# Side-chain substitutions in a minibinder against a bacterial HotDog ACOT-type protein

The surface this binder covered on its target, a bacterial HotDog ACOT-type domain-containing protein, consisted of an exposed β-strand edge and a largely hydrophobic patch beside it. The 94-residue binder paired its first strand with that edge and laid its second helix across the patch. All structures and binding effects described here were computed, and none was measured.

Target sequence: MTHTDTPGRYKVSSKVCLVQNLGVNKTLFGGNMMAWVDEAAAIFAREHTGARFMVTLKFGEFEFHHPVREGDIIHFYCLNPRIGRTSCSFEIEAVRTDGTVVVKTSAVFVSVDEDGKPKPIEKNHS

Starting binder: DEDDDPDVLFRVRPSEDANTITVTLRYDDGSIERIIVTYDDNGNKLSETRELFRGPGSSSPPDFEEDFGMDDEELMEFIHEMFKFAKEFHDKFQ

Co-folded model of the target and the binder:
Amino acid sequence: MTHTDTPGRYKVSSKVCLVQNLGVNKTLFGGNMMAWVDEAAAIFAREHTGARFMVTLKFGEFEFHHPVREGDIIHFYCLNPRIGRTSCSFEIEAVRTDGTVVVKTSAVFVSVDEDGKPKPIEKNHS
Amino acid sequence: DEDDDPDVLFRVRPSEDANTITVTLRYDDGSIERIIVTYDDNGNKLSETRELFRGPGSSSPPDFEEDFGMDDEELMEFIHEMFKFAKEFHDKFQ
Repeated sequence: MTHTDTPGRYKVSSKVCLVQNLGVNKTLFGGNMMAWVDEAAAIFAREHTGARFMVTLKFGEFEFHHPVREGDIIHFYCLNPRIGRTSCSFEIEAVRTDGTVVVKTSAVFVSVDEDGKPKPIEKNHS
Repeated sequence: DEDDDPDVLFRVRPSEDANTITVTLRYDDGSIERIIVTYDDNGNKLSETRELFRGPGSSSPPDFEEDFGMDDEELMEFIHEMFKFAKEFHDKFQ
């Protein structure tokens, strides 16, 4: 209910950057950030479309605007969703609590049945 | 274009088959570095090329670790993780 304050921009989830999230080399540019982005995107794709099973088809280019450090709280937003016959595409922003955008990318998800075959998305969901 | 956005520290773009990762870095002094890494389907690194375009106000070579807070090994591991991330999705829909 309080996840959206602007049309077309949806707050999805939040994470706190802990020491264990930085990996052995003490950076969050690695797999933890990408996994956080994928999780947020998957949550949004399912909730926005109502589809039971959504799988990641691809991510676009990743833009890294600022490093993320221990103690930072990162909020994930999804923007400008478009729903095709079996697909949902959108932009993703990872934002520090102070409003600083730290990462941007885009994603395409596909609705699938239990056998992994593409399945139409019901267009009335909104 | 997107490569010229002054707010972007670096961009990471997997190729369509996910085997090539292109990284464009923007340093504090305005210099831009392009790094292209290619992997085979098994994740073995096949090639790495780097090209630095010094900014007009640059008086010395930029320092990656100082500007980005990671060393070269960390950057290469990140690129490899991006490759694995992109390859996972490419293979699902081949």

Each variant was compared with the current lead, which was initially the starting binder.

## Phe85Val

When Phe85Val was introduced, predicted binding weakened. From helix 2, Phe85 had touched the target's Met34, Asp38, Phe59 and Phe62, whereas valine reached only Met34. It was probably too short to fill the space, and Phe85 stayed.

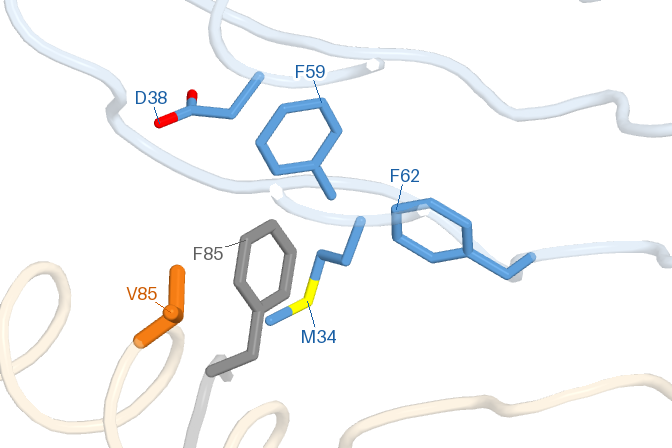
Phe85Val, with the old side chain in gray, the new one in orange, and target Met34, Asp38, Phe59 and Phe62 in blue. Here and below, any dashes link polar atoms that lie close in one sampled model; the description keeps to bonds found in a majority of the models.

## Lys92Arg

With Lys92Arg in place, predicted binding rose. The lysine in helix 2 had no stable partner, but arginine lay against target Val55 and hydrogen-bonded to the Thr56 backbone, plausibly thanks to its long reach and broad guanidinium group. Binder Glu16 also gained a salt bridge to target Lys58. This variant became the current lead.

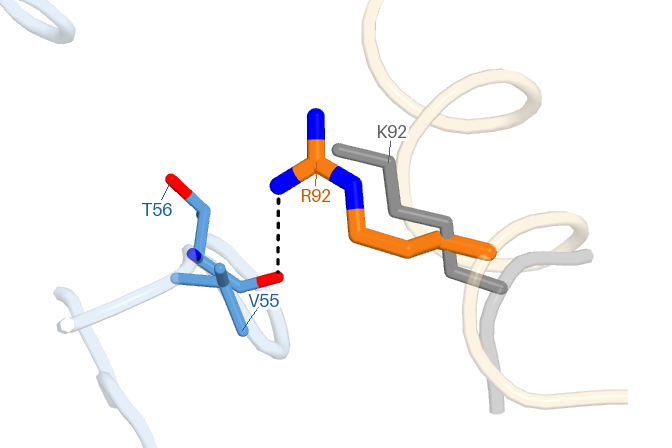
Lys92Arg beside target Val55 and Thr56.

## Phe93Tyr

Swapped into the current lead, Phe93Tyr impaired modelled binding. Either ring at this loop position contacted target Val55 and Leu57, but binder Arg92 lost its hydrogen bond to target Thr56. Accommodating the hydroxyl may have shifted the end of the helix, and Phe93 was retained.

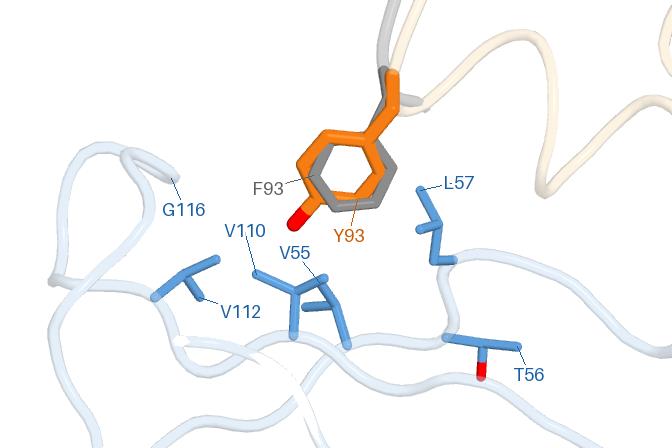
Phe93Tyr among target Val55, Thr56, Leu57, Val110 and Val112.

## Met82Leu

Put simply, Met82Leu was predicted to make the binder stick far less tightly. Met82, in helix 2, had bridged target Met34 and Phe62, while leucine kept only Met34. Binder Glu16, Glu74 and Phe89 also lost their respective contacts with target Lys58, Val24 and Asp38. The shorter, branched side chain may have unsettled the whole helix, and it was dropped.

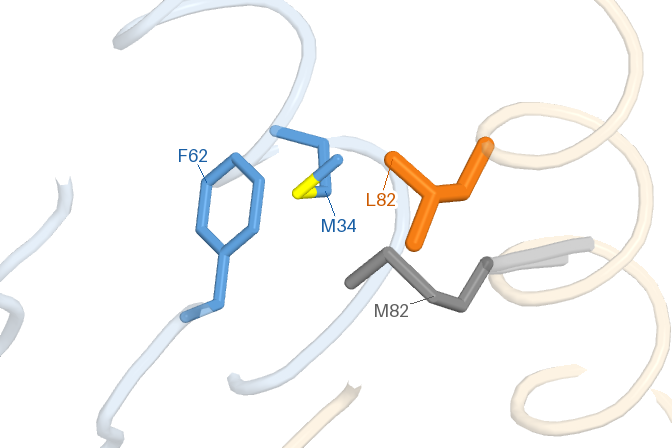
Met82Leu with target Met34 and Phe62.

## Met82Tyr

Met82Tyr seemed to hurt predicted binding. Tyrosine preserved the contacts with target Met34 and Phe62, yet binder Val12, Glu16 and Phe89 parted from target Phe64, Lys58 and Asp38, respectively. Together with the leucine result, this suggested that the site needed reach without bulk, which the retained methionine offered.

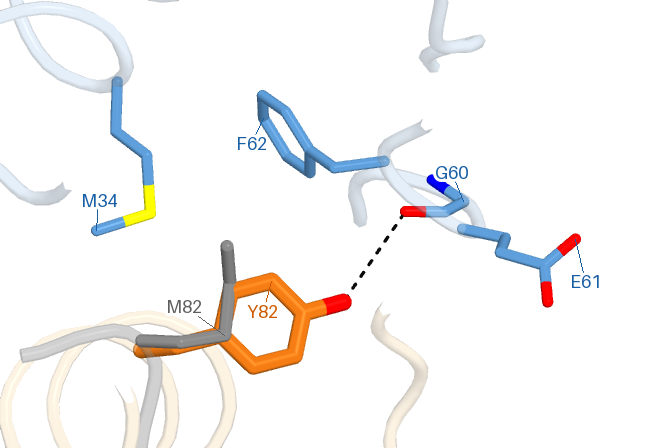
Met82Tyr near target Met34, Gly60, Glu61 and Phe62.

## Val12Phe

When Val12Phe went into the current lead, computed binding weakened. This strand 1 position kept its backbone hydrogen bond to target Phe62 but stopped touching Phe64. The ring was probably too large to sit where valine had, and Val12 remained.

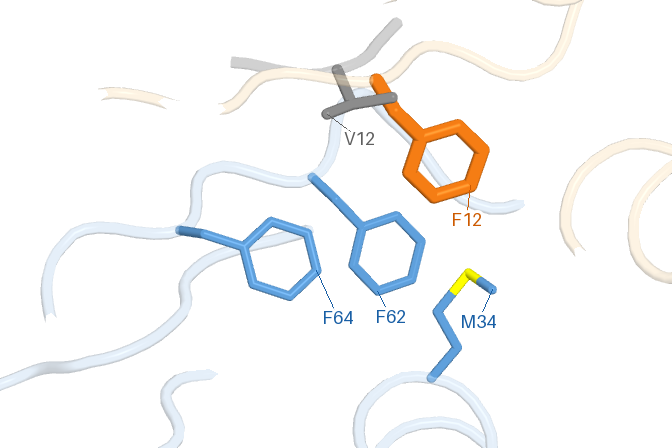
Val12Phe with target Met34, Phe62 and Phe64.

## Arg92Tyr

With Arg92Tyr in place, predicted binding fell. Tyrosine still rested on target Val55, but its hydrogen bond went to the backbone of Gly116 instead of Thr56. Binder Phe89 also lost touch with target Asp38. The new bond was apparently a poor exchange, and arginine was kept.

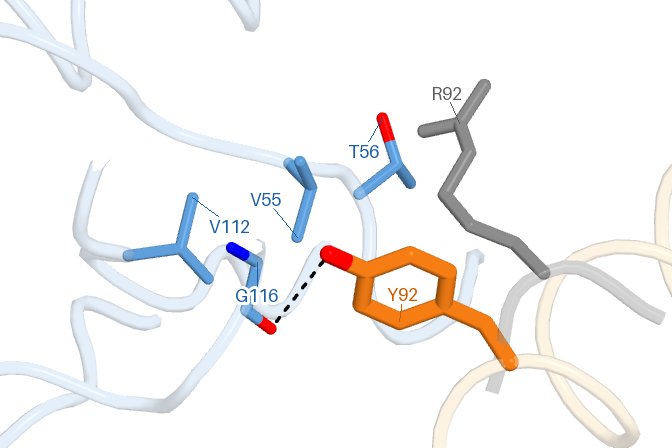
Arg92Tyr beside target Val55, Thr56, Val112 and Gly116.

## Phe85Tyr

Placed in the current lead, Phe85Tyr impaired computed binding. Tyrosine held on to target Met34 and added packing and a hydrogen bond at the Gly31 backbone, but gave up Asp38, Phe59 and Phe62. Satisfying the hydroxyl likely drew the ring away from its aromatic partners. Phe85 again stayed.

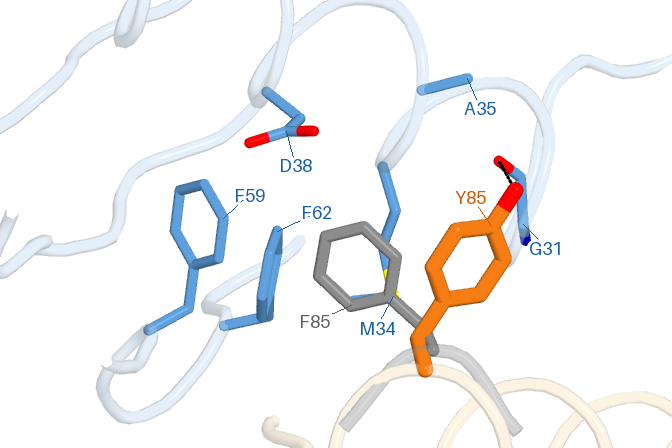
Phe85Tyr among target Gly31, Met34, Asp38, Phe59 and Phe62.

## Phe10Met

In short, Phe10Met was predicted to make the binder hold more tightly. Both residues, in strand 1, contacted target Phe29 and Phe64 and shared a backbone hydrogen bond with Phe64, so the contacts did not explain the gain. A non-aromatic side chain may simply have fitted more comfortably. Met10 was carried forward.

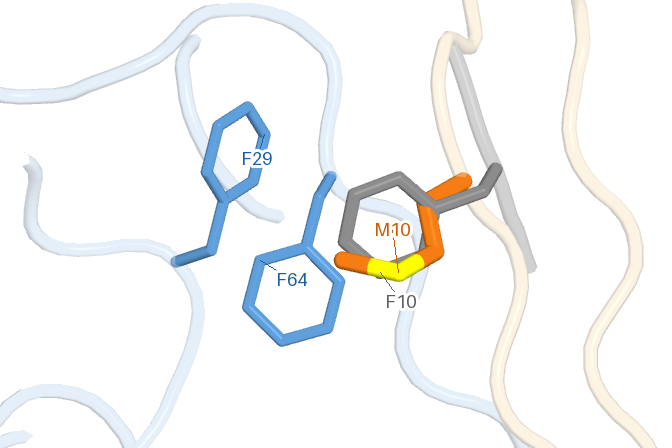
Phe10Met with target Phe29 and Phe64.

## Ala86Tyr

Ala86Tyr appeared to help predicted binding. Alanine had made no lasting contact from helix 2, while tyrosine reached target Phe59, Gly60 and Phe62 and hydrogen-bonded to the Gly60 backbone. Binder Glu81 gained a hydrogen bond to the backbone of target Gly31, although binder Phe85 lost target Asp38. Covering unused aromatic surface with a satisfied hydroxyl probably outweighed that loss, and Tyr86 joined the current lead.

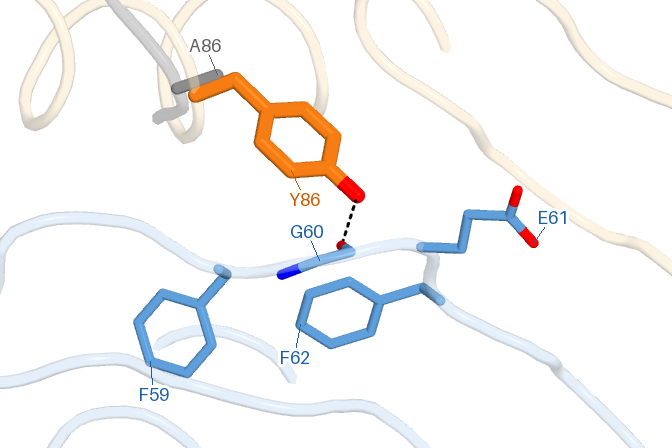
Ala86Tyr beside target Phe59, Gly60, Glu61 and Phe62.

## Glu74Arg

When Glu74Arg was introduced, modelled binding was essentially unchanged. The helix 2 glutamate had leaned on target Val24, whereas arginine only grazed Asn25. Binder Asp7 gained a backbone hydrogen bond to target His65, and binder Leu9 met target His66, without net benefit. Glu74 was kept.

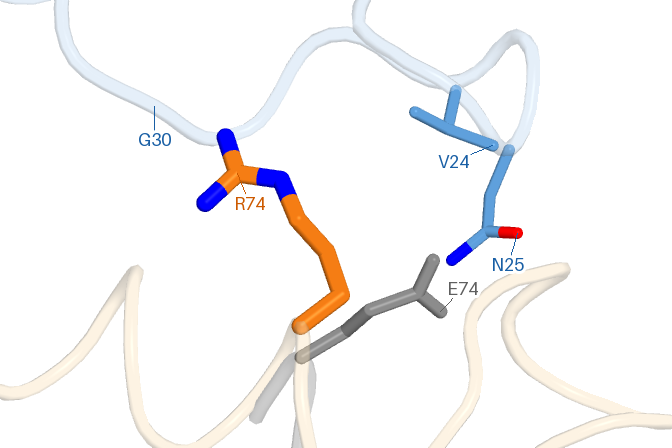
Glu74Arg near target Val24, Asn25 and Gly30.

## Asp4Tyr

With Asp4Tyr in place, predicted binding stayed level. Neither residue made a persistent target contact from the binder's N-terminal loop, and the substitution was left out.

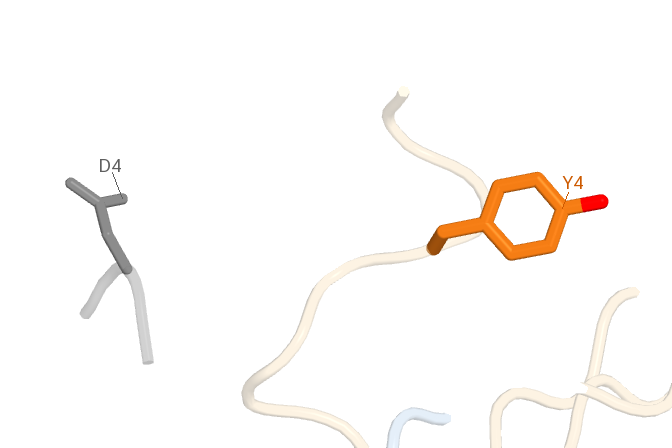
Asp4Tyr, with the old binder overlaid on the new pose and no target residue close enough to draw.

## His90Val

Swapped into the current lead, His90Val did not alter computed binding. Neither side chain engaged the target from this part of helix 2. Binder Tyr86 picked up a hydrogen bond to the backbone of target Phe62 to no evident advantage, and His90 remained.

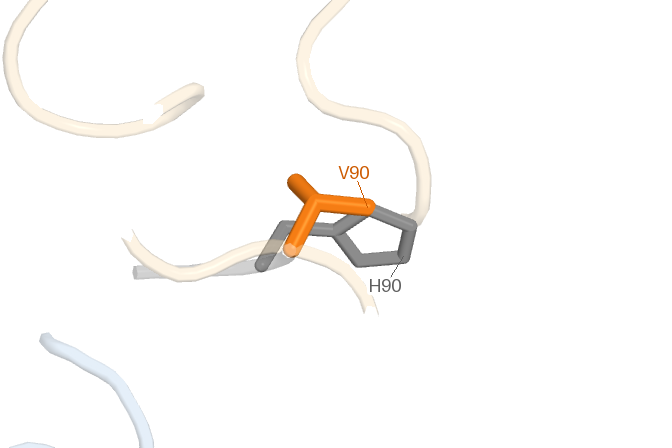
His90Val, with no target residue near enough to show.

## Met10Val

Simply put, Met10Val was predicted to leave the binder sticking much as before. Valine kept the backbone bond and packing with target Phe64 and touched Phe29, which methionine no longer did in the current lead. Binder Tyr86 gained a hydrogen bond to target Phe62, while binder Glu81 lost its bond to target Gly31. A smaller hydrophobe seemed sufficient, but Met10 stayed.

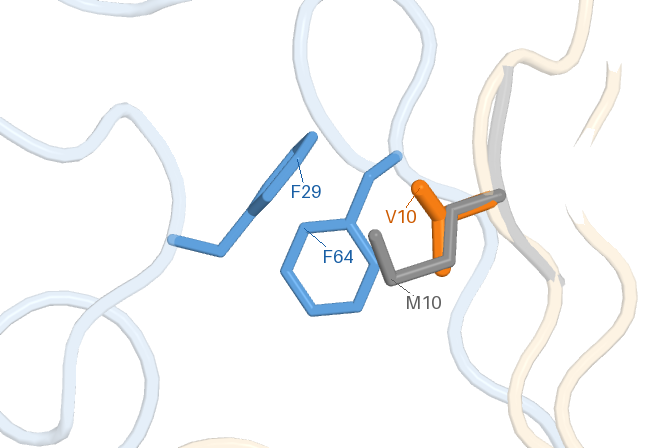
Met10Val with target Phe29 and Phe64.

## Met10Leu

Met10Leu seemed not to matter for predicted binding. Leucine reproduced methionine's contacts with target Phe64, though binder Arg11 stopped packing against target Glu61. The position apparently accepted several aliphatic shapes, and the current lead was unchanged.

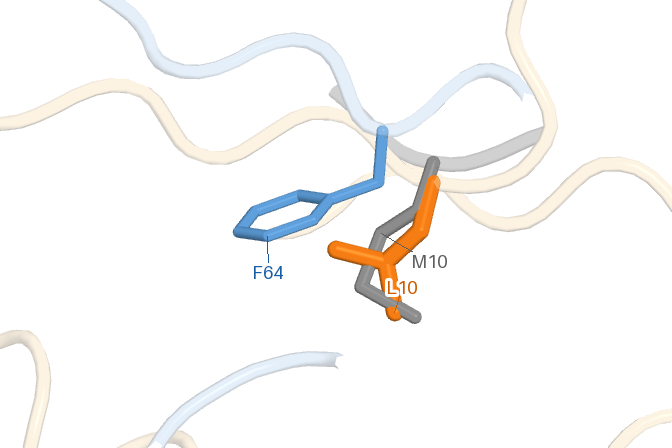
Met10Leu beside target Phe64.

## Leu9Thr

When Leu9Thr was introduced, computed binding remained about the same. In strand 1, leucine had shared a backbone hydrogen bond with target Phe64 and rested on His65, while threonine merely brushed both. Binder Val8 lost packing with target Glu63 and His65, as did binder Arg13 with target Glu61. A new contact between binder Met82 and target Phe64 may have compensated. Leu9 was retained.

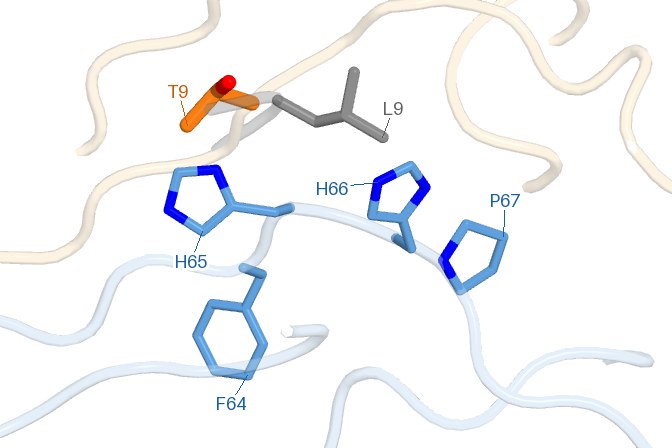
Leu9Thr near target Phe64, His65, His66 and Pro67.

## Thr20Ile

With Thr20Ile in place, modelled binding held steady. This strand 2 position had no regular target partner before or after. Binder Tyr86 again gained a hydrogen bond to the backbone of target Phe62, but the substitution was not adopted.

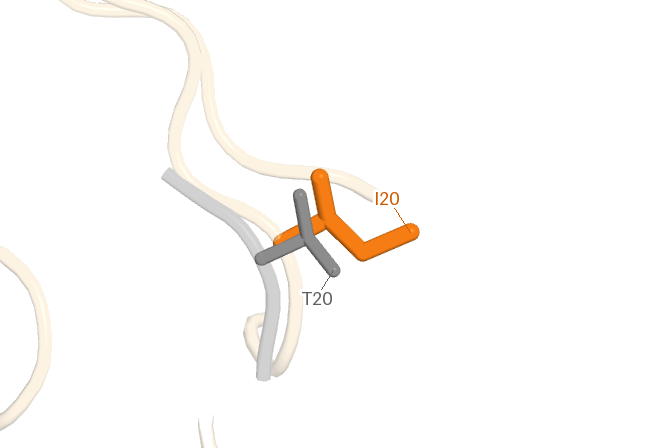
Thr20Ile, with no target residue within drawing distance.

## Glu77His

Placed in the current lead, Glu77His made little difference to predicted binding. The helix 2 glutamate had only skimmed target Val24, and histidine made no lasting contact, so there was probably little to lose. Binder Glu81 also dropped its hydrogen bond to target Gly31. Glu77 stayed.

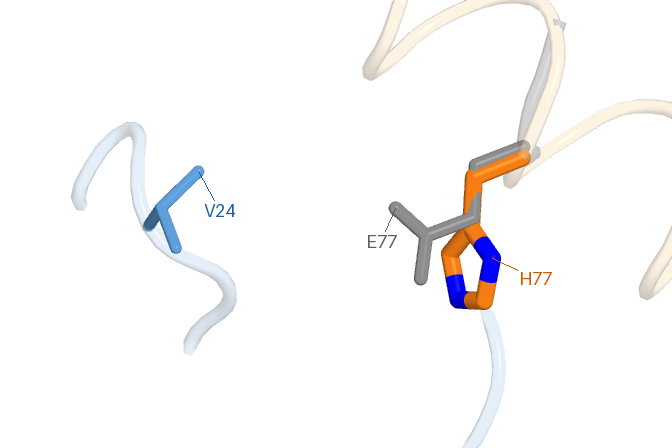
Glu77His near target Val24.

## Phe89Lys

In plain terms, Phe89Lys was predicted to leave the binder holding about as tightly as before. From helix 2, lysine kept the ring's contacts with target Thr56 and Phe59 and added a salt bridge to Asp38. Binder Asp7 gained a backbone hydrogen bond to target His65 and binder Phe85 regained target Asp38, but binder Arg92 lost its bond to target Thr56. The gains and the loss may have cancelled, and Phe89 was kept.

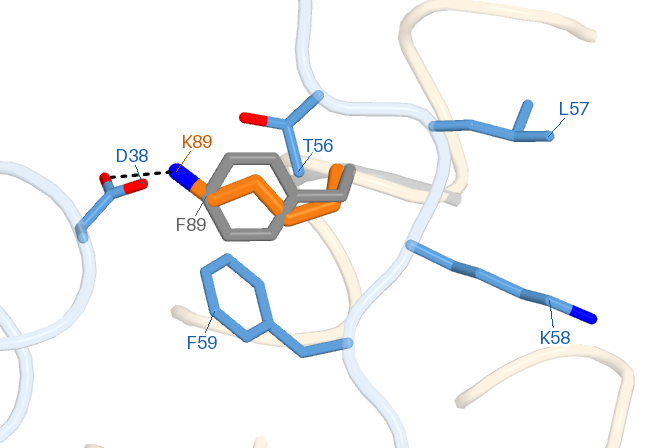
Phe89Lys among target Asp38, Thr56, Leu57, Lys58 and Phe59.

## The final design

The best design overall combined Lys92Arg, Phe10Met and Ala86Tyr. It was predicted to bind far better than the starting binder, and its interface was modelled with confidence.

Final binder: DEDDDPDVLMRVRPSEDANTITVTLRYDDGSIERIIVTYDDNGNKLSETRELFRGPGSSSPPDFEEDFGMDDEELMEFIHEMFKFYKEFHDRFQ

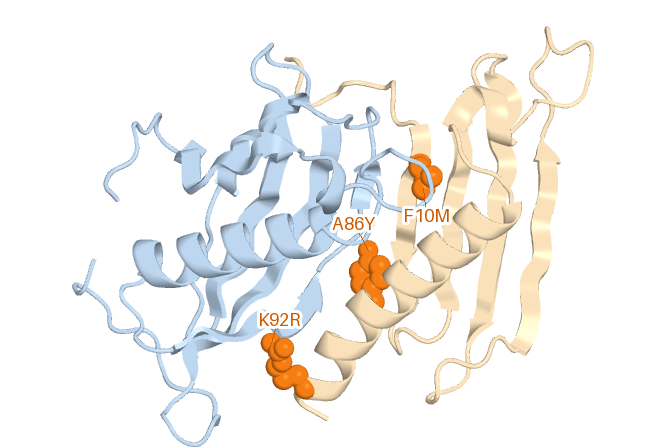
The final complex, with the target in pale blue, the binder in pale orange, and the side chains that differ from the start as orange spheres.

## What this target wanted from a binder

Along the strand edge, the predictions favored backbone pairing with target Phe62 and Phe64, supported by modest aliphatic side chains. Methionine, valine or leucine served at binder position 10, and valine at 12, while phenylalanine fared worse at both. Binder Arg11 formed salt bridges with target Glu61 and Glu63, and binder Phe78 covered target Phe29, Gly30 and Phe64, though neither position was varied.

Across the patch formed by target Met34, Phe59 and Phe62, the predictions favored a flexible methionine at binder position 82, phenylalanine at 85 and tyrosine at 86. Near target Val55, they preferred arginine at binder position 92 and phenylalanine at 93, while position 89 accepted phenylalanine or lysine.

The substitutions to avoid were those that shortened or enlarged side chains already well seated at binder positions 12, 82, 85 and 93, even by one hydroxyl. Changes at the rim or away from the interface had little predicted effect. Residues without a target contact were worth replacing where the new side chain could both pack against the target and hydrogen-bond to its backbone.